Our target is a Uma2 family endonuclease from Thermosulfurimonas. The site combines a helix with neighboring strands and loops, and the binder is a nanobody.

Here is the target: MALSRTEILSPAVSRRRYTYRDLLEGRLPSGLYEIVGGEVVRMAPAGFVHGDWEGEVYYRLKQLLGHKGWLAVGEVGLVISKEPLTLRAADIVFLSRERCPERPRGYLEIPPDLVVEIERPGAGDIHAKLRDYFSFGVSRVLVINPEEKTLALYTSEGRVSFHSTEEEVEVLPGVRLSLKDLP

And here is the starting binder: EVQLQASGGGLVQAGGSLRLSCAASGSGFSVLAMAWYRQSPGKERELVAKSATNGPYYADSVKGRFTISNDAAKNTVDLQMNSLKPEDTAVYYCNALVDVSSGSGEYLEAVWGQGTQVTVSS

Predicted starting complex, target first:
Amino acid sequence: MALSRTEILSPAVSRRRYTYRDLLEGRLPSGLYEIVGGEVVRMAPAGFVHGDWEGEVYYRLKQLLGHKGWLAVGEVGLVISKEPLTLRAADIVFLSRERCPERPRGYLEIPPDLVVEIERPGAGDIHAKLRDYFSFGVSRVLVINPEEKTLALYTSEGRVSFHSTEEEVEVLPGVRLSLKDLP
Amino acid sequence: EVQLQASGGGLVQAGGSLRLSCAASGSGFSVLAMAWYRQSPGKERELVAKSATNGPYYADSVKGRFTISNDAAKNTVDLQMNSLKPEDTAVYYCNALVDVSSGSGEYLEAVWGQGTQVTVSS
Repeated sequence: MALSRTEILSPAVSRRRYTYRDLLEGRLPSGLYEIVGGEVVRMAPAGFVHGDWEGEVYYRLKQLLGHKGWLAVGEVGLVISKEPLTLRAADIVFLSRERCPERPRGYLEIPPDLVVEIERPGAGDIHAKLRDYFSFGVSRVLVINPEEKTLALYTSEGRVSFHSTEEEVEVLPGVRLSLKDLP
Repeated sequence: EVQLQASGGGLVQAGGSLRLSCAASGSGFSVLAMAWYRQSPGKERELVAKSATNGPYYADSVKGRFTISNDAAKNTVDLQMNSLKPEDTAVYYCNALVDVSSGSGEYLEAVWGQGTQVTVSS
């Protein structure tokens, strides 16, 4: 076994920058990813706890918000900016009928009223996502940590509040979410 | 330390125009979003207009009359207010959501400017 690290490395992979035109014409790569400033950032599949909490949060929000707009779950694509292209994959999004009178299709190019992010162990930089969501025009971002059983609610006015899952949280005006009884 | 300086208020007759201006100064930050809010006596502060990457947002009460514009290179945001009505009378506040870099990390911070009075006489 005398091979150097350079001799056993995979062939060089060209870094490609993807554009909004690539998105429109179906030329994006396959798999799980986001695009940040034109560059693909690959994502691992979620673990069971993430999927369990994501589904339960979606279910409870559907009961509270289903008649007020459009709720979606599962790496919902948000076109944060077109040039350079930034495409984020949000866990849960809510778009009010005021922002979007008809049910949207495809990736969203208008900002949701609420984005929910469920943290994963060893996950990447939530701060970078918060920057993108608020520059996009999202009104509120709820960040849920299943391991710590905490919620942080960030608003576009720059407020942040921290809660345990034992508390009700007013995620939107007049809309109170309870995560009590989650495992 | 990030500071916001707002200017441009005053007294104007109904139907008139005013232009408000706001500039962010300091070091170690980048601006994510800038907005204008207003507060009338006895009422809660309300959003008037907000800049965003895919276009601005306006309160229904000002749509078509007010225009927000920003200059990212100068970290400024302006609010052009046309066809002013007495109900637009309020103290106007600029707000910025900024990303602050420190030696130990990054964090988001909301910064508010001093209010500027706008009075619209009938």

Every structure I describe is modeled, and every binding outcome is predicted from those models rather than measured. Numbering runs sequentially along each chain, without an antibody scheme. Mutations are always in the binder, and each candidate is compared with the best design so far, which I call the template.

We begin with A110Y, in CDR3, where the alanine rests against target G158. On the prediction, I'd call it a heavy loser for binding, and we keep the starting design. The model finds no reliable pose, perhaps because a tyrosine ring needs more room than this spot offers.

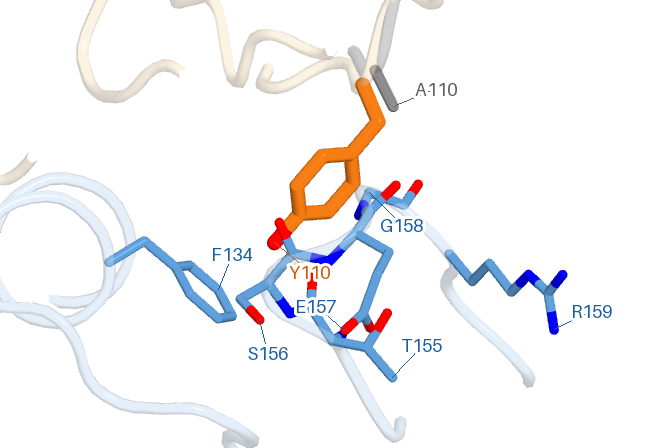
A110Y is laid onto the template's pose, with the old side chain gray, the new one orange, and target residues including F134, E157 and G158 blue. Dashes in these pictures mark polar contacts in a single prediction; the text goes by what most predictions agree on, which may be fewer bonds.

Next is N54A, in CDR2. The asparagine hydrogen-bonds to the backbone of target V79 and E109. My guess from the model is that N54A strengthens binding, so it enters the template. The alanine sits against target P111 and F136, and binder L32 picks up target S135. A methyl group may suit these nonpolar neighbors better than an amide that must shed water to bind.

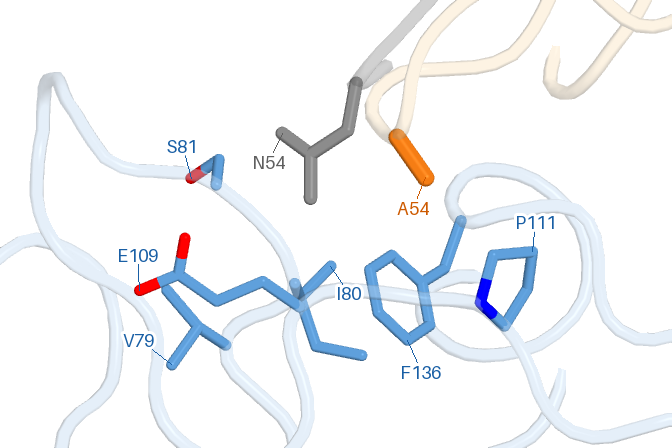
N54A is shown with target V79, E109, P111 and F136.

One position along, the binder's glycine has no lasting contact with the target. Consider G55Y, which is predicted to worsen binding sharply and is set aside. No dependable pose emerges, so contacts can't tell us why, though CDR2 may need glycine's small size or backbone freedom.

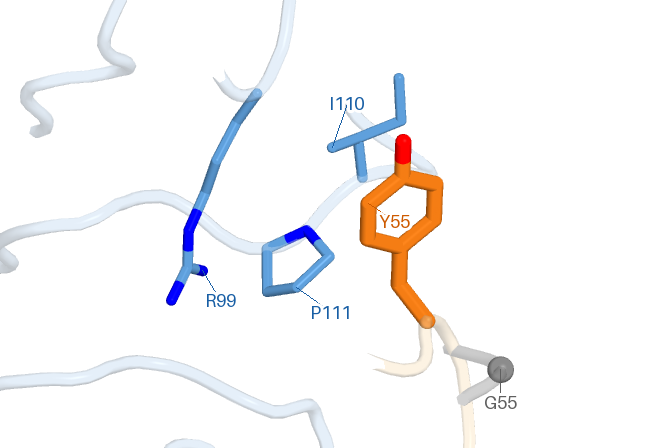
G55Y is shown with target R99, I110 and P111.

Now we pair D99Y and L108F in CDR3. The aspartate forms a salt bridge with target R131, and the leucine touches target F134. This binder is predicted to engage the target more tightly than the template does, and both mutations stay. Y99 lies against target H127 and R131, hydrogen-bonding to the histidine, while F108 reaches target L130, R131, F134 and Y154. Broader packing apparently outweighs losing the salt bridge and the hydrogen bonds from binder Y37 and K50. Binder E106 also no longer sits near the like-charged target D125. We can't credit either mutation alone.

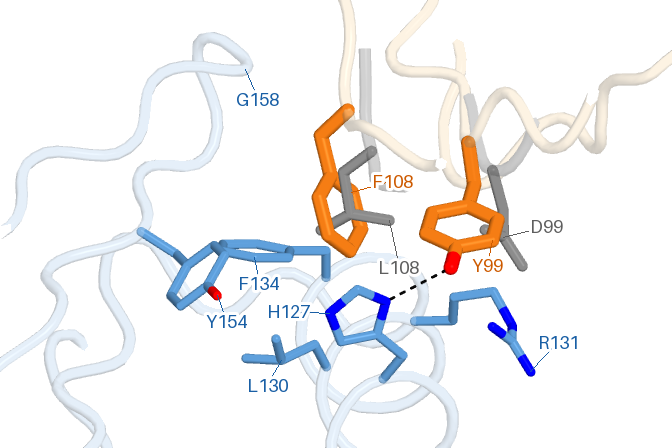
D99Y and L108F are shown with target H127, L130, R131, F134 and Y154.

F108M replaces the ring lying across target L130, R131, F134 and Y154 with a flexible chain. The model expects binding to fall, so we keep phenylalanine. Methionine holds only F134 and Y154 of that patch, and binder Y99 loses its hydrogen bond to target H127. A flat ring probably covers this surface better.

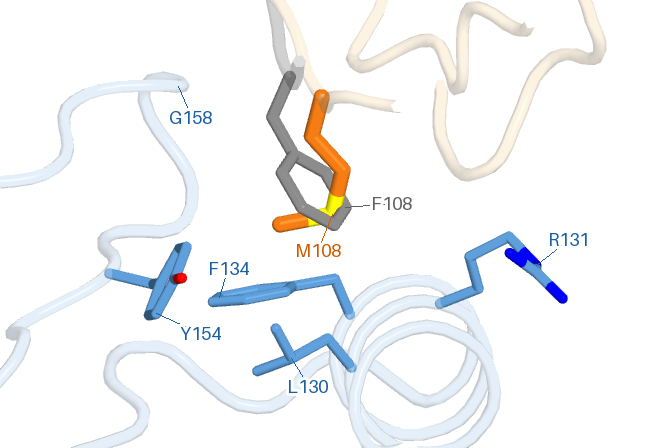
F108M is shown with target L130, R131, F134 and Y154.

Y99N with F108W changes both the tyrosine on target H127 and R131 and the phenylalanine on the adjoining patch. The modeled complex is likely far looser than with the template, and neither mutation is kept. There is no trustworthy pose to inspect. Tryptophan may be too large, asparagine too small, or both.

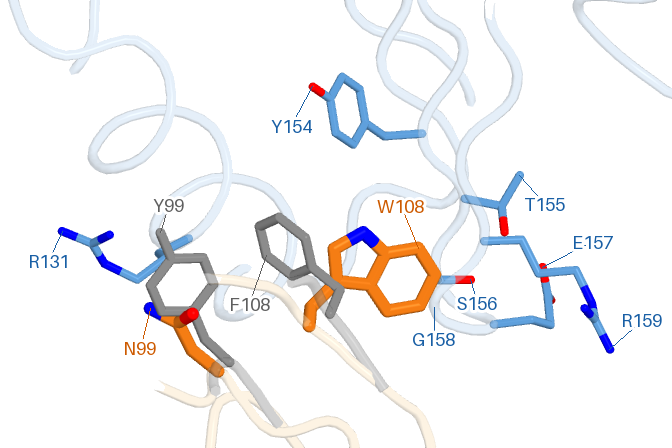
Y99N and F108W are laid onto the template's pose near target R131, Y154 and G158.

Over in CDR1, A33N changes an alanine that only grazes target F134. I'd call this a predicted winner for binding, and it joins the template. The asparagine hydrogen-bonds to the backbone of target F134. Binder L32 also gains packing against that residue and swaps its packing on target S135 for a backbone hydrogen bond. The amide plausibly anchors CDR1 to the helix.

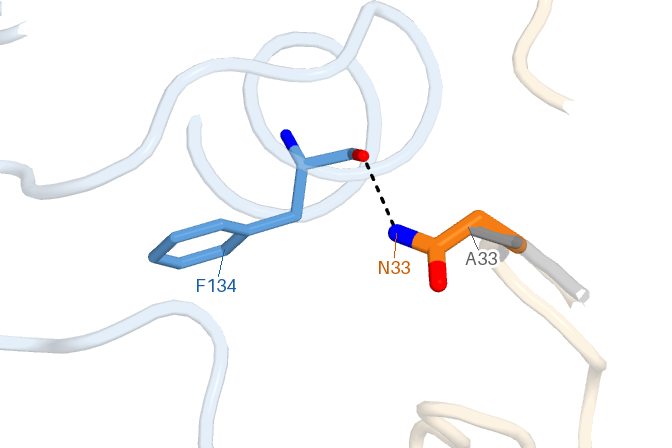
A33N is shown with target F134.

G55Y comes up again on this updated template, where the glycine still has no steady partner. My guess from the model is that it weakens binding greatly, so glycine stays. This time the tyrosine settles on target I110 and P111, but binder A54 loses target P111, and binder L32 loses its new contacts with target F134 and S135. Accommodating the ring seems to unsettle both loops.

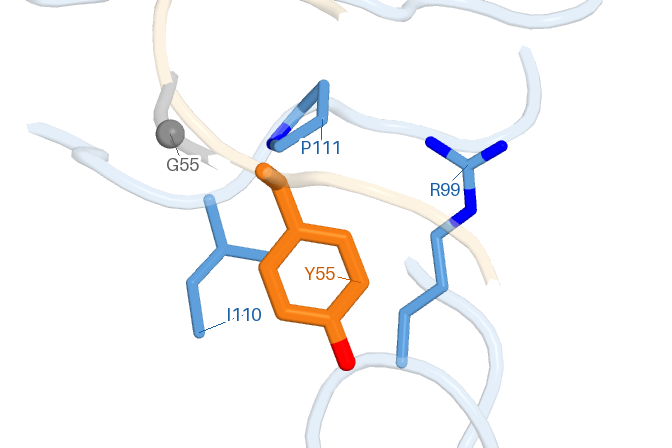
G55Y appears beside target R99, I110 and P111.

In CDR3, binder E106 just brushes target H127. Consider E106Y, which tends to worsen binding in the model and is dropped. The tyrosine makes the same glancing contact, so the contacts don't explain the difference.

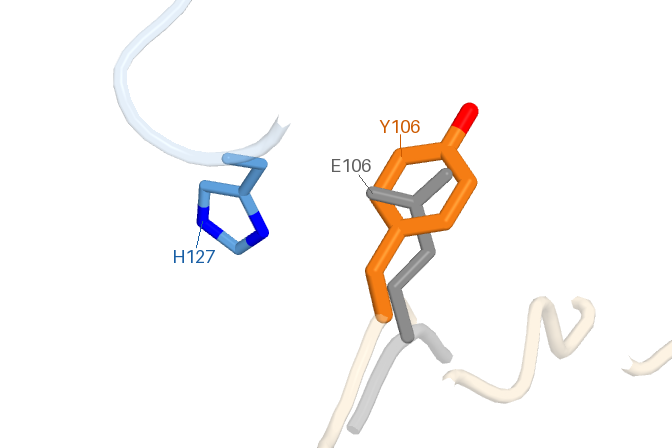
E106Y is shown with target H127.

Now take L32I in CDR1 with A52T in CDR2. The leucine lies against target R131 and F134 and has a backbone hydrogen bond with target S135, while the alanine skims target S135, F136 and G137. This binder is expected to engage more tightly than the template, and we carry both forward. I32 packs against target R131, F134 and S135. T52 hydrogen-bonds to the backbone of target F136 and touches target G137, although binder A54 loses target P111. The branched side chains may fit the end of the helix more snugly, but their contributions aren't separated.

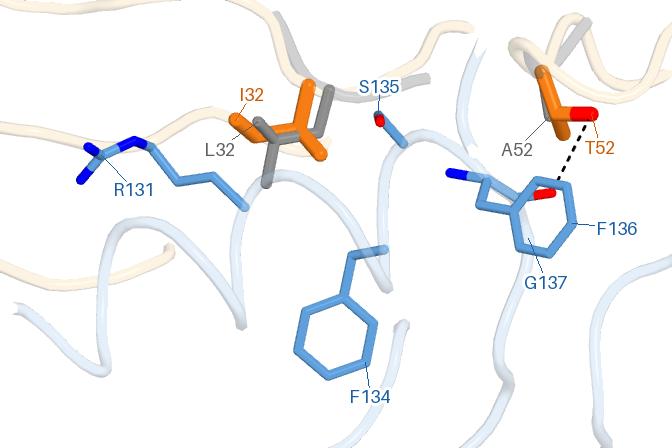
L32I and A52T are shown with target R131, F134, S135, F136 and G137.

L97Y and Y99N come together in CDR3. The leucine rests on target F134, and the existing tyrosine now packs against and hydrogen-bonds to both target H127 and R131. The model expects binding to fall steeply, so the template stands. Y97 touches target F134 and G158, while N99 keeps a hydrogen bond to target H127 and packing on target R131. Binder F108 gains target H127 but loses target F134, which may be the costly change. Either mutation could be responsible.

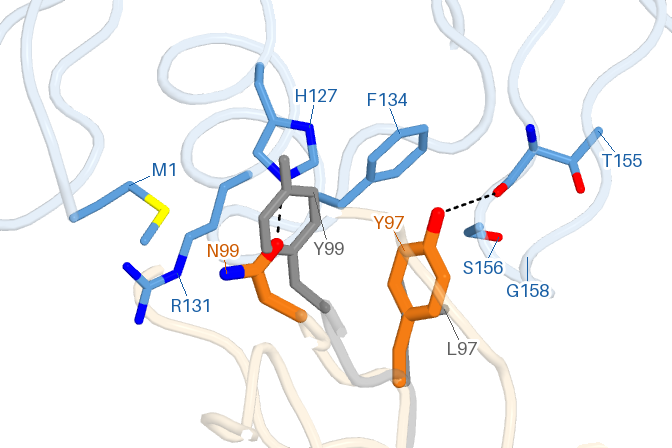
L97Y and Y99N are shown with target H127, R131, F134 and G158.

S30D in CDR1 and K50A in CDR2 alter residues in light contact with target R131 and S156, respectively. The predicted complex is likely looser than with the template, and we keep neither. Neither new residue finds a steady partner, so an acid near the arginine doesn't guarantee a salt bridge. Such faint contacts leave the cause unclear.

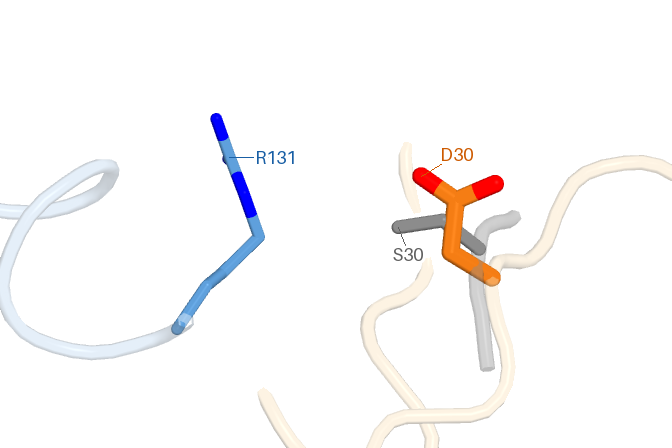
S30D is shown with target R131.

A54F enlarges the CDR2 alanine that sits against target F136. I'd call it a predicted loser for binding by a wide margin, and alanine remains. The ring touches target E109, I110, P111 and F136, yet the extra contact doesn't help. I suspect the bulk is awkward to accommodate.

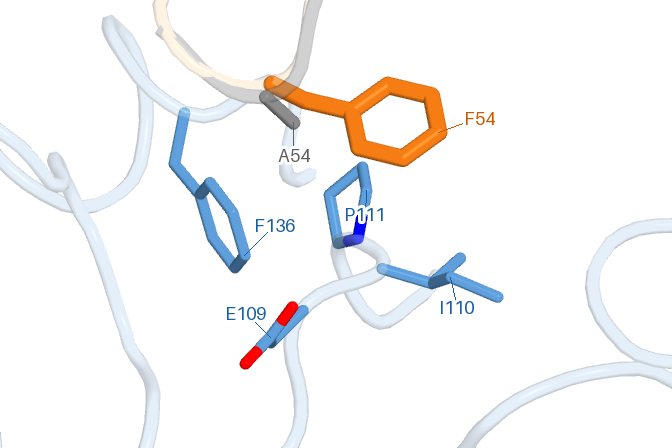
A54F is shown with target E109, I110, P111 and F136.

A54N returns that same alanine, still on target F136, to the starting residue. My guess from the model is that it weakens binding greatly, so it isn't adopted. Asparagine keeps that contact and recovers its hydrogen bonds to the backbone of target V79 and E109, but binder T52 loses its hold on target F136 and G137. The two binder positions appear to compete.

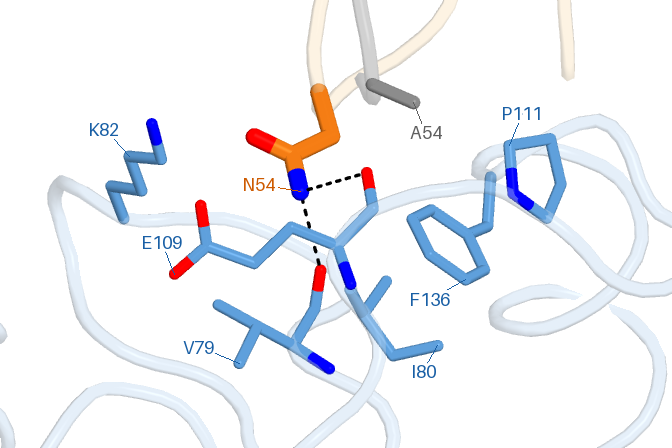
A54N is shown with target V79, E109 and F136.

Y99T removes the CDR3 ring that packs against and hydrogen-bonds to target H127 and R131. This mutation tends to worsen predicted binding, so tyrosine stays. Threonine keeps only packing on target R131, and binder F108 trades target F134 for H127. Binder E106 gains a salt bridge to target R131 but also approaches the negative target D125. Threonine is probably too short to do the tyrosine's job.

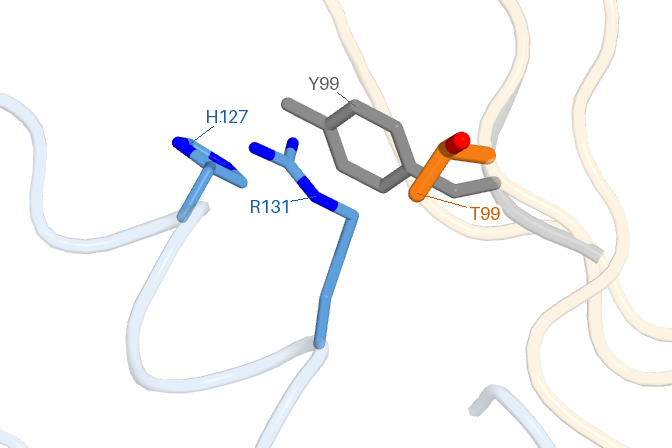
Y99T is shown with target H127 and R131.

A54I and A110N change two alanines, the first against target F136 and the second just reaching target E157. This binder is predicted to engage less tightly than the template, and both are left behind. I54 contacts target V79, K82 and F136, and N110 meets target E157. Despite added packing by binder T53 and F108, binder T52 again loses target F136 and G137. That suggests crowding in CDR2, though the pair doesn't isolate it.

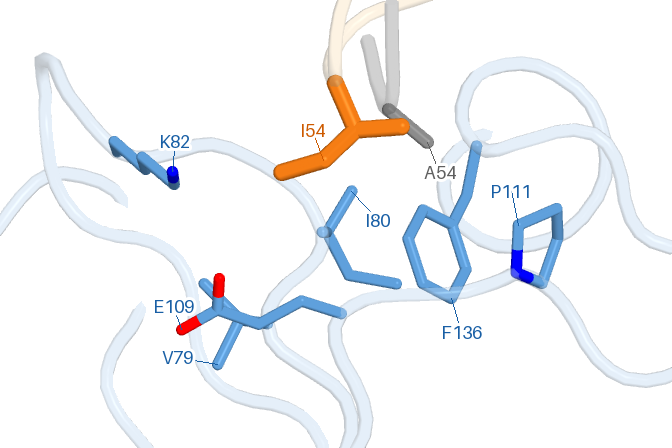
A54I is shown with target V79, K82 and F136.

F108T puts a small polar residue in place of the ring on target L130, R131, F134 and Y154. The modeled complex is likely far looser than with the template, so phenylalanine stays. Threonine merely grazes target G158, and binder Y99 loses target H127. As with methionine, removing the ring seems to cost both its own packing and its support for the tyrosine.

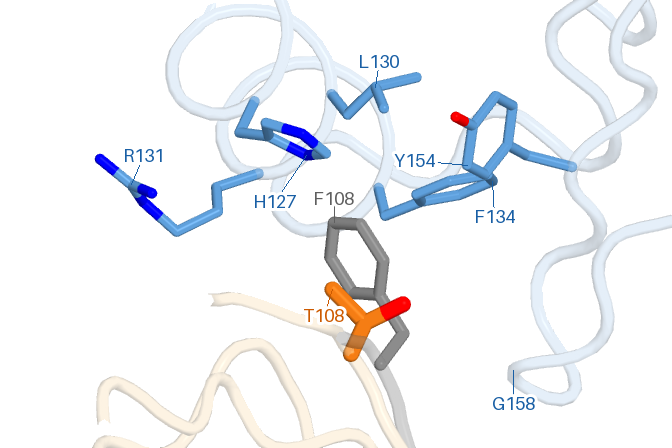
F108T is shown with target H127, L130, R131, F134, Y154 and G158.

The best design therefore carries L32I, A33N, A52T, N54A, D99Y and L108F. It has a confidently modeled interface and is predicted to bind far better than the start.

Here is its sequence: EVQLQASGGGLVQAGGSLRLSCAASGSGFSVINMAWYRQSPGKERELVAKSTTAGPYYADSVKGRFTISNDAAKNTVDLQMNSLKPEDTAVYYCNALVYVSSGSGEYFEAVWGQGTQVTVSS

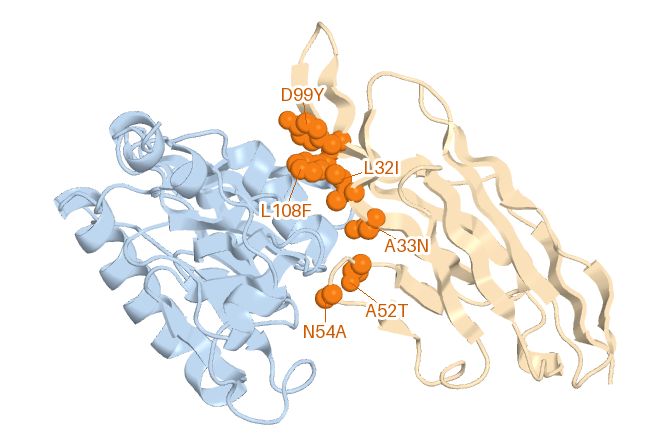
The final complex shows the target in pale blue and the binder in pale orange, with side chains that differ from the start as orange spheres.

So what does this target want? Along its helix, the predictions favor aromatic side chains from CDR3: phenylalanine at 108 to cover target L130, R131, F134 and Y154, and tyrosine at 99 to pack and hydrogen-bond with target H127 and R131. Binder L97 and I32 add aliphatic packing around target F134. At the helix's end and the nearby strand, they favor compact polar residues, binder N33, T52 and T53, that hydrogen-bond to the target's backbone.

The predictions also favor staying small, with alanine at binder positions 54 and 110 and glycine at 55. They argue against putting rings at those positions, giving up the rings at 99 and 108, or gaining a new contact at the expense of a neighbor's.